Mutations in a minibinder against a Pannonibacter globin

The target was a globin from Pannonibacter, with this sequence: MTLYIELGGRSVIERAVRQVVNARSGSQSGISGMFTPQQIAQASEDLTEFLTFLFGGSPFYEGPAIHQSFSCLCTSHAAFDEVRDLFTRELTLRPQAAGLRPQVHAALEQIRHHAVRQPHPARAQERPQFQARSF

The starting design was a minibinder of 70 residues: MSLKDRVIEHYQSMSEEEKEERFKKMMEKHPDKVIKVLKSGNEEALEIILGLMPGSPDDVIDMIIEEVKQ

Backbone model:
């Protein structure tokens, strides 16, 4: 059984995304002033698809990079802490999902370094390192 | 079932023709990641990278492959 099914499926994820986006848009720590309503709507759809994949509701994901989808929510590790905790709460509001909070928290923590935009040199060198062999 | 296991299961469900085509597409789209995995000799990592869709973004591929290092 996937975490996606246990959480309540797509409708729970869509609602959680709406709540987190609204919370970040309505606070001064949010970055809503840097994004148009269309960009926010697109990011919400992208986040829903990514979380659906992350929690096992889809076998694949071909949407935008994780850091791109999260850029409307957070740009720092401190902001990510808040976003992670908001998502964990909003995804587990149902009584039957409350016991899943550690698993949801851990899954979101797994993505921290991909979600927070960092100019860290270790990943900046994703160029081909040599010419590939033919298969 | 973990995300890693789901990706491996997807790969193992492919026909041999689909696996060959997936390798070519992944080499076209993500040559550095395919080469890195091939150099590692880790067959589980190879199944993971070939079980992902070629349109997957780099950081999603990296996230899933990082699980194999554990």
């Amino acid at each position: 059984m996937t975490l996606y099914i246990e959480l309540g499926g797509r409708s729970v994820i869509e609602r959680a995304v709406r709540q987190v986006v609204n919370a970040r848009s309505g606070s001064q720590s949010g970055i809503s002033g840097m994004f148009t309503p269309q960009q926010i709507a697109q990011a919400s759809e992208d986040l829903t698809e990514f979380l659906t994949f992350l929690f096992g509701g889809s076998p694949f994901y071909e949407g935008p990079a994780i850091h791109q989808s999260f850029s409307c929510l957070c740009t720092s590790h401190a902001a990510f802490d808040e976003v992670r905790d908001l998502f964990t709460r909003e995804l587990t509001l149902r009584p039957q999902a409350a016991g899943l909070r550690p698993q949801v928290h851990a899954a979101l923590e797994q993505i921290r370094h991909h979600a927070v935009r960092q100019p860290h040199p270790a990943r900046a060198q994703e160029r081909p390192q040599f010419q590939a062999r033919s298969f | 079932m973990s995300l890693k296991d789901r990706v491996i299961e997807h790969y193992q469900s492919m026909s041999e023709e689909e696996k060959e085509e997936r390798f070519k597409k992944m080499m076209e789209k993500h040559p550095d990641k395919v080469i890195k995995v091939l150099k590692s000799g880790n067959e589980e990592a190879l199944e993971i990278i070939l079980g992902l869709m070629p349109g997957s973004p780099d950081d999603v591929i990296d996230m899933i492959i990082e699980e194999v290092k554990q």

All structures and effects on binding described here came from computer prediction, and none was measured in an experiment.

The first variant had serine in place of Pro57, in a loop of the binder, and the modelled interface deteriorated. The proline had rested against the target's Tyr61, Pro64 and Ala65, whereas the serine variant could not be placed on the target with confidence. Serine is polar and flexible, so it probably lacked both the nonpolar surface and the backbone restraint of the ring.

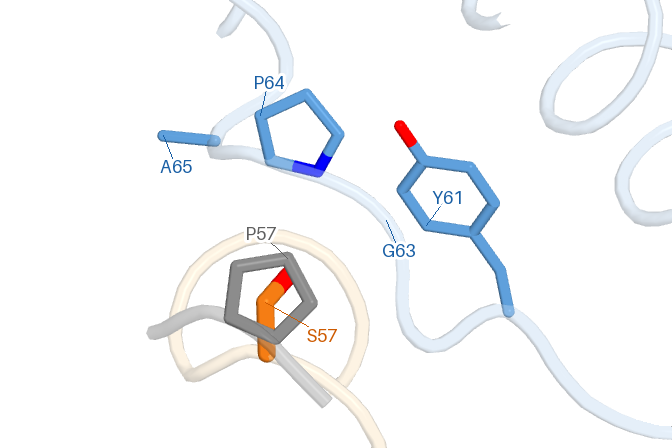
Serine in place of binder Pro57, with the old side chain in gray, the new one in orange, and target Tyr61, Pro64 and Ala65 in blue. Dashes in these pictures mark polar contacts in a single prediction; a bond that most other predictions lack is treated as absent in the text.

Tryptophan in place of Ser56, in the same binder loop, was expected to reduce affinity. The serine had formed a hydrogen bond to the backbone of target Tyr61, and with tryptophan no reliable binding arrangement emerged. A large indole ring may have been hard to accommodate so close to the target's main chain.

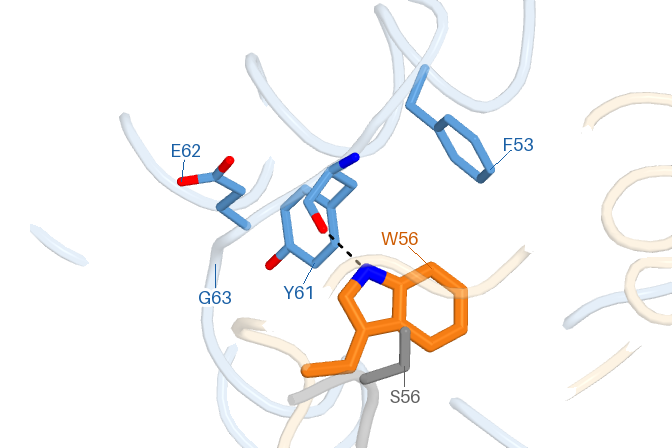
Tryptophan in place of binder Ser56, with target Phe53, Tyr61 and Glu62.

With tyrosine in place of Asp62, in the binder's fifth helix, the modelled interface deteriorated. The aspartate had only grazed target His114, yet the variant's position on the target became uncertain. So faint a contact did not explain the result.

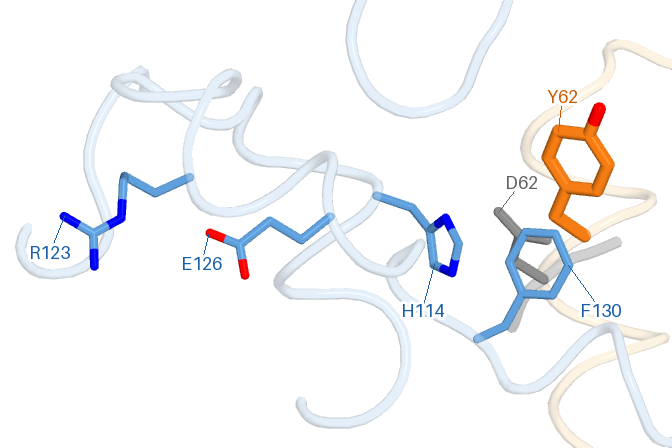
Tyrosine in place of binder Asp62, with target His114, Arg123, Glu126 and Phe130.

Proline in place of Met53, a binder loop residue, improved the modelled interface, and this variant became the current lead. Like the methionine, the proline lay against target Phe60 and Glu62. Elsewhere, binder Arg6 gained a hydrogen bond to the backbone of target Phe53, while binder Ser56 lost its bond to target Tyr61. Since position 53 kept its partners, the benefit may have come from a stiffer loop that still offered nonpolar surface to an aromatic ring.

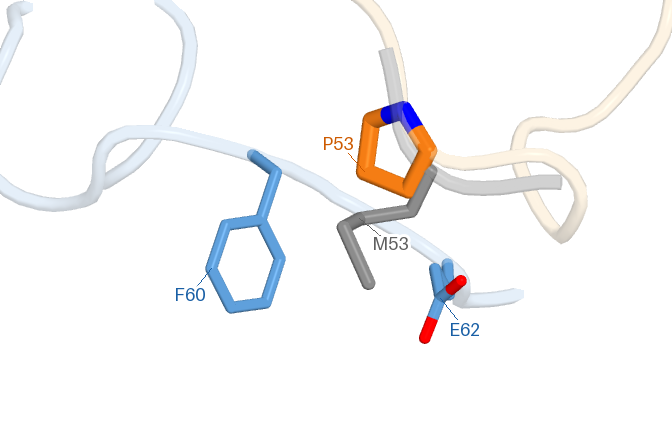
Proline in place of binder Met53, with target Phe60 and Glu62.

The next variant had isoleucine in place of Val60, in the binder's fifth helix, and was expected to reduce affinity greatly. The valine had nestled among target Phe53, Tyr61 and Ile66, but isoleucine gave no dependable model of the complex. It is also hydrophobic and larger by only one methylene group, which suggested that there was little spare room here.

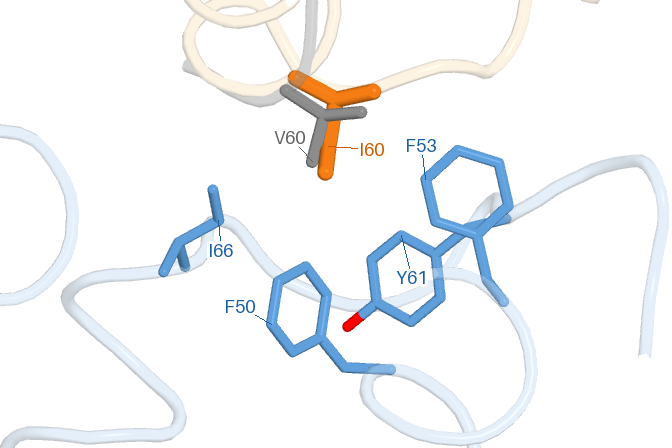
Isoleucine in place of binder Val60, with target Phe50, Phe53, Tyr61 and Ile66.

Tyrosine in place of Leu52 was combined with asparagine in place of Asp59 in the binder, and the modelled interface deteriorated sharply, leaving no well-defined complex. The loop leucine had made no consistent target contact in the current lead. The aspartate, in the fifth helix, had hydrogen-bonded to the backbone of target Ile66 and His67 and to the His67 side chain, while touching Ala65, Ile66 and His114. A carboxylate suits neighboring backbone NH groups, and asparagine gives up both the charge and an acceptor oxygen. That was a plausible cause, although the two mutations were not separated.

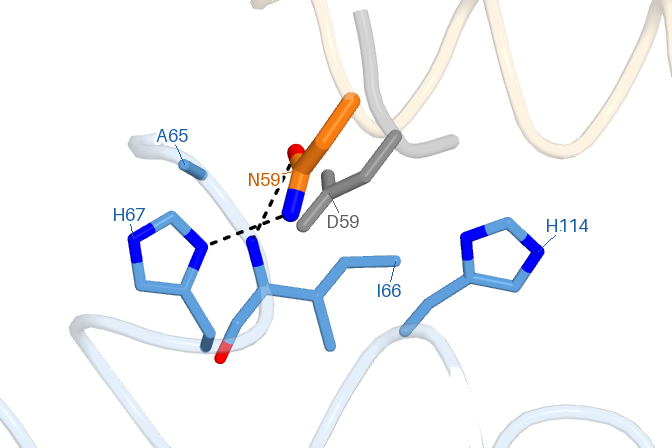
Asparagine in place of binder Asp59, with target Ala65, Ile66, His67 and His114.

Histidine in place of Gly55, in the binder loop, was expected to reduce affinity. The glycine backbone had made a hydrogen bond with target Glu62, which the histidine merely brushed. Glycine allows backbone angles that are costly for other residues, so adding a side chain may have distorted the turn.

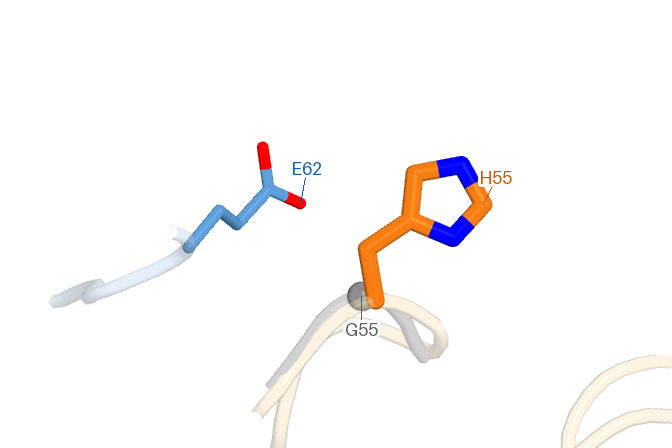
Histidine in place of binder Gly55, with target Glu62.

Two mutations in the binder's fifth helix came together, alanine in place of Val60 and leucine in place of Glu67. The modelled interface improved, and both were carried into the current lead. Alanine kept the contact with target Tyr61 but gave up those with Phe53 and Ile66. Leucine still leaned on target Gln110, without the glutamate's hydrogen bond.

Other contacts shifted as well. The Met1 residues of the two chains formed a backbone hydrogen bond, and binder Arg6 gained contact with target Thr2 and moved its hydrogen bond from the backbone of target Phe53 to that of Gly56. Binder Gly55 lost its bond to target Glu62, and binder Ile64 lost contact with target Phe53. The smaller alanine may have let the binder settle differently, but neither mutation could be credited alone.

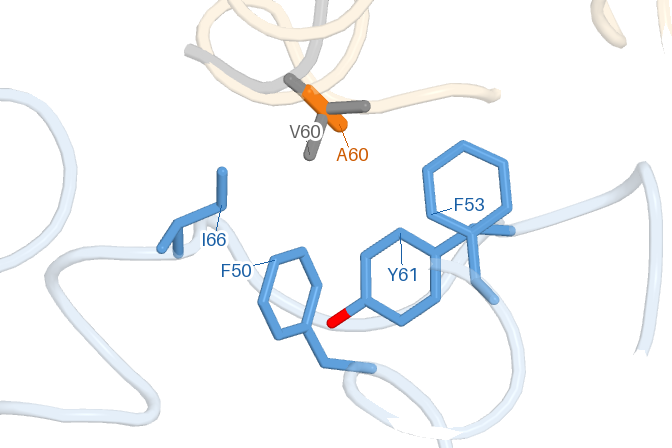
Alanine in place of binder Val60, with target Phe50, Phe53, Tyr61 and Ile66.

Glutamine in place of the binder's Ala60 made the modelled interface deteriorate severely. Alanine had sat against target Tyr61, while the glutamine variant had no trustworthy placement. As with isoleucine, crowding was a likely cause, perhaps compounded by putting a polar amide among hydrophobic side chains.

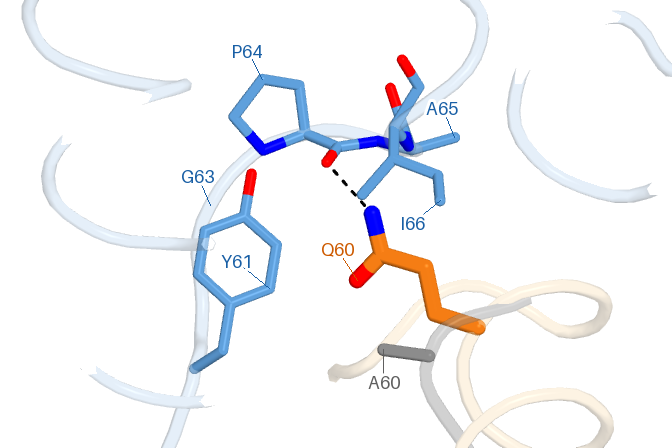
Glutamine in place of binder Ala60, with target Tyr61, Pro64, Ala65 and Ile66.

A variant with tyrosine in place of both His10, in the binder's first helix, and Leu52, in its loop, was expected to reduce affinity by a wide margin. In the current lead the histidine touched target Phe60, and the leucine now touched target Phe53. With the tyrosines, the prediction did not settle on a binding mode. Either larger ring could have crowded its neighbor. Tyrosine at position 52 had appeared in two poorly ranked variants, but never alone.

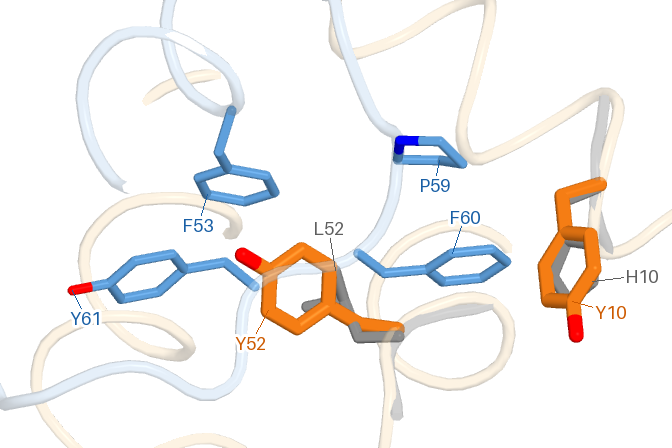
Tyrosine in place of binder His10 and Leu52, overlaid on the earlier design's pose, with target Phe53, Pro59, Phe60 and Tyr61.

With methionine in place of the binder's Gly55, the modelled interface deteriorated greatly, and the binder could not be positioned reliably. By this stage the glycine made only a glancing contact with target Glu62. Taken with the histidine variant, this suggested that its value lay in its small size or backbone freedom.

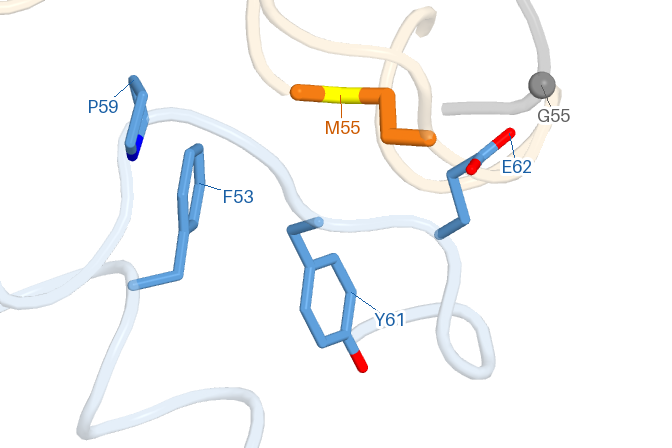
Methionine in place of binder Gly55, overlaid on the earlier design's pose, with target Phe53, Pro59, Tyr61 and Glu62.

Serine in place of Arg6, in the binder's first helix, was expected to reduce affinity. Arginine had reached target Thr2 and Pro59 and hydrogen-bonded to the backbone of Gly56, whereas serine only touched Gly56. Farther away, binder Asp59 lost its bond to the side chain of target His67, and binder Met63 lost contact with target Phe53. Serine was probably too short to support this part of the interface.

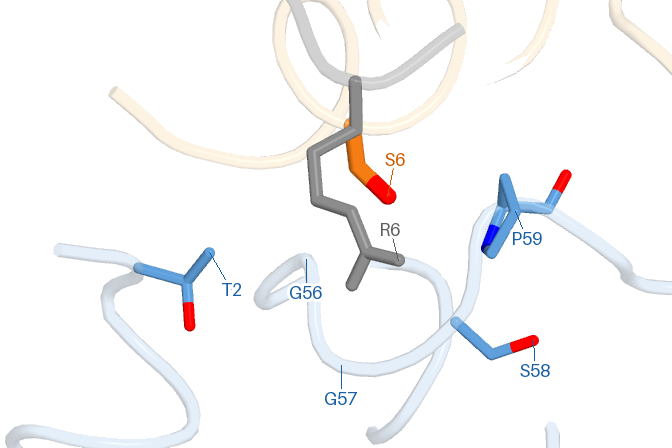
Serine in place of binder Arg6, with target Thr2, Gly56, Ser58 and Pro59.

When the binder carried proline in place of Leu52 and phenylalanine in place of Glu66, the modelled interface deteriorated drastically, with no credible bound arrangement. The leucine had contacted target Phe53, and the glutamate, in the fifth helix, had hydrogen-bonded to target His114. Proline could have bent the loop, and a phenylalanine side chain cannot make that bond, so either or both may have been responsible.

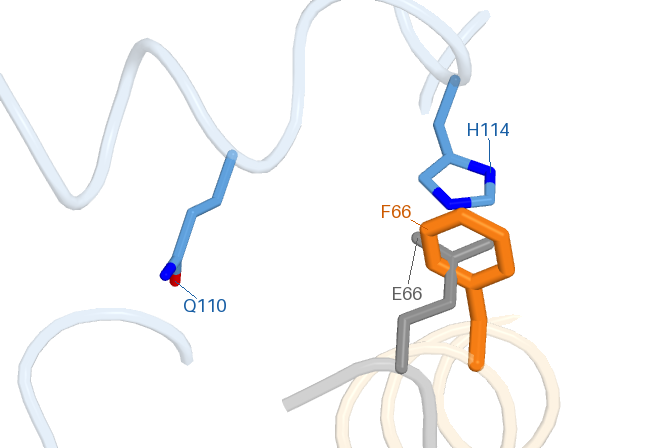
Phenylalanine in place of binder Glu66, overlaid on the earlier design's pose, with target Gln110 and His114.

Valine in place of Ile48, in the binder's fourth helix, was expected to enhance affinity and joined the current lead. Neither residue touched the target consistently, so the contacts offered no explanation. An indirect effect through the binder's own packing was possible.

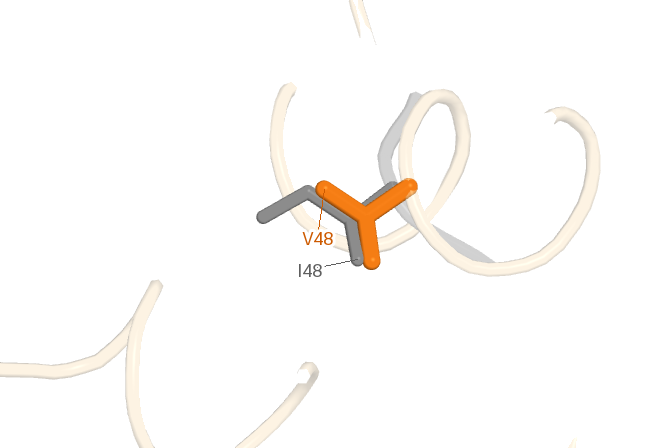
Valine in place of binder Ile48, with no target residue near enough to be drawn.

Methionine in place of Pro53 restored the binder's starting residue, and the modelled interface deteriorated sharply. Proline had lain against target Phe60 and Glu62, but with methionine the complex became uncertain. This agreed with the earlier comparison at this position and supported the inference that a restrained loop helped.

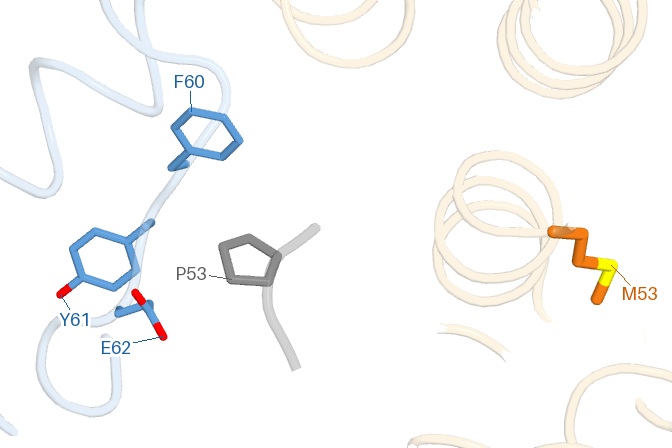
Methionine in place of binder Pro53, overlaid on the earlier design's pose, with target Phe60, Tyr61 and Glu62.

Aspartate in place of the binder's Glu66 was expected to reduce affinity greatly. The hydrogen bond to target His114 survived, but binder Ala60 lost its contact with target Tyr61. Aspartate has the same charge on a shorter side chain, so keeping the bond may have drawn the helix out of position.

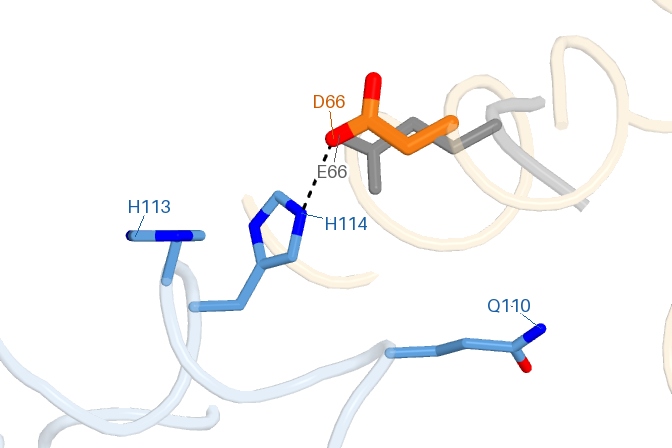
Aspartate in place of binder Glu66, with target Gln110, His113 and His114.

With lysine in place of the binder's Arg6, the modelled interface improved, and the variant became the current lead. Lysine lay along target Ser58 and Pro59, giving up the arginine's contact with target Thr2 and its bond to the Gly56 backbone. That bond therefore appeared dispensable. Alongside the serine result, this pointed to a long, positively charged side chain, with the slimmer lysine perhaps fitting the target loop more easily.

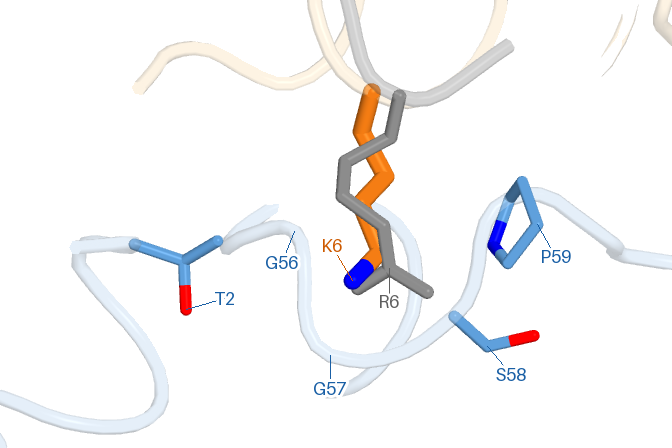
Lysine in place of binder Arg6, with target Thr2, Gly56, Ser58 and Pro59.

Serine in place of the binder's Pro57 was tried again, now in the current lead, and the modelled interface deteriorated severely. The proline had still rested on target Tyr61, Pro64 and Ala65, and serine again left the binding mode unresolved. The intervening mutations had apparently not relieved the need for this ring.

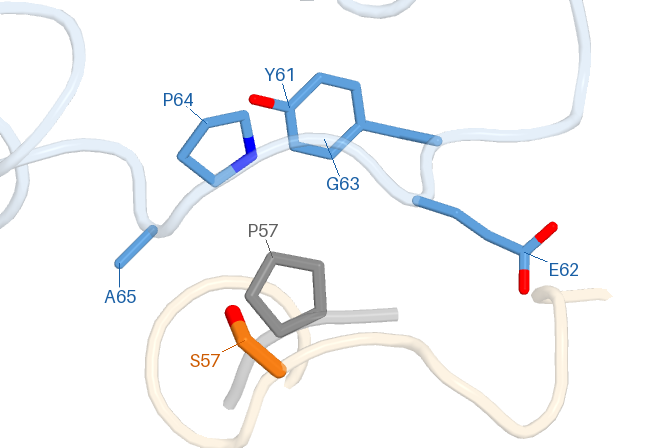
Serine in place of binder Pro57, overlaid on the earlier design's pose, with target Tyr61, Pro64 and Ala65.

The best design overall was the variant that introduced lysine at position 6: MSLKDKVIEHYQSMSEEEKEERFKKMMEKHPDKVIKVLKSGNEEALEVILGLPPGSPDDAIDMIIELVKQ

It carried lysine in place of Arg6, valine in place of Ile48, proline in place of Met53, alanine in place of Val60 and leucine in place of Glu67. Its interface was predicted with confidence, and together these mutations were expected to enhance affinity greatly over the starting design.

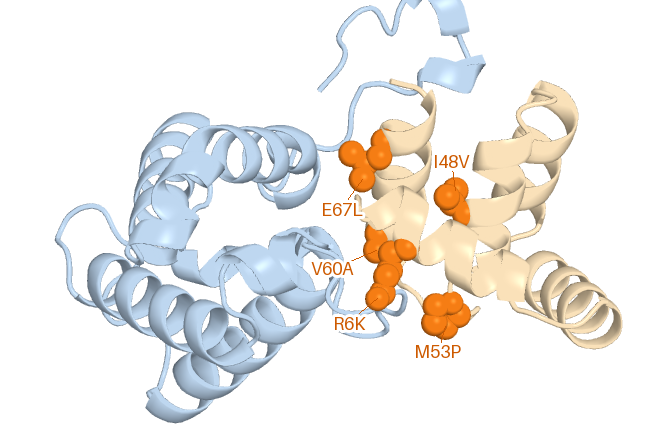
The whole final complex, with the target in pale blue, the binder in pale orange and the side chains that differ from the start as orange spheres.

The predictions favored a binder that covered the target's stretch from Phe50 to His67 and reached its helix bearing Gln110, Ile111 and His114. In the binder's first helix, Leu3 met target Phe53 and Leu54, while binder Lys6, Val7 and His10 gathered around target Pro59. Position 6 did best with lysine, followed by arginine and then serine. In the binder loop, the predictions favored prolines at 53 and 57, against target Phe60 and Tyr61 respectively, with glycine at 55 and a small hydrogen-bonding serine at 56.

In the binder's fifth helix, the favored arrangement had Asp59 bonded to the backbone of target Ile66 and His67, a small side chain at 60, and the full reach of glutamate at 66 toward target His114. Binder Met63, which was never varied, lay in a hydrophobic patch that included target Phe50, Phe53, Leu54, Ile66 and Ile111. Support for binder Leu52, Asp59 and Leu67 came only from paired mutations and was less certain, while the preferences for Val48 and Asp62 had no clear basis in contacts. The changes to avoid, according to the predictions, were added bulk at binder positions 55, 56 and 60, loss of the proline at 53 or 57, and short side chains at 6 and 66.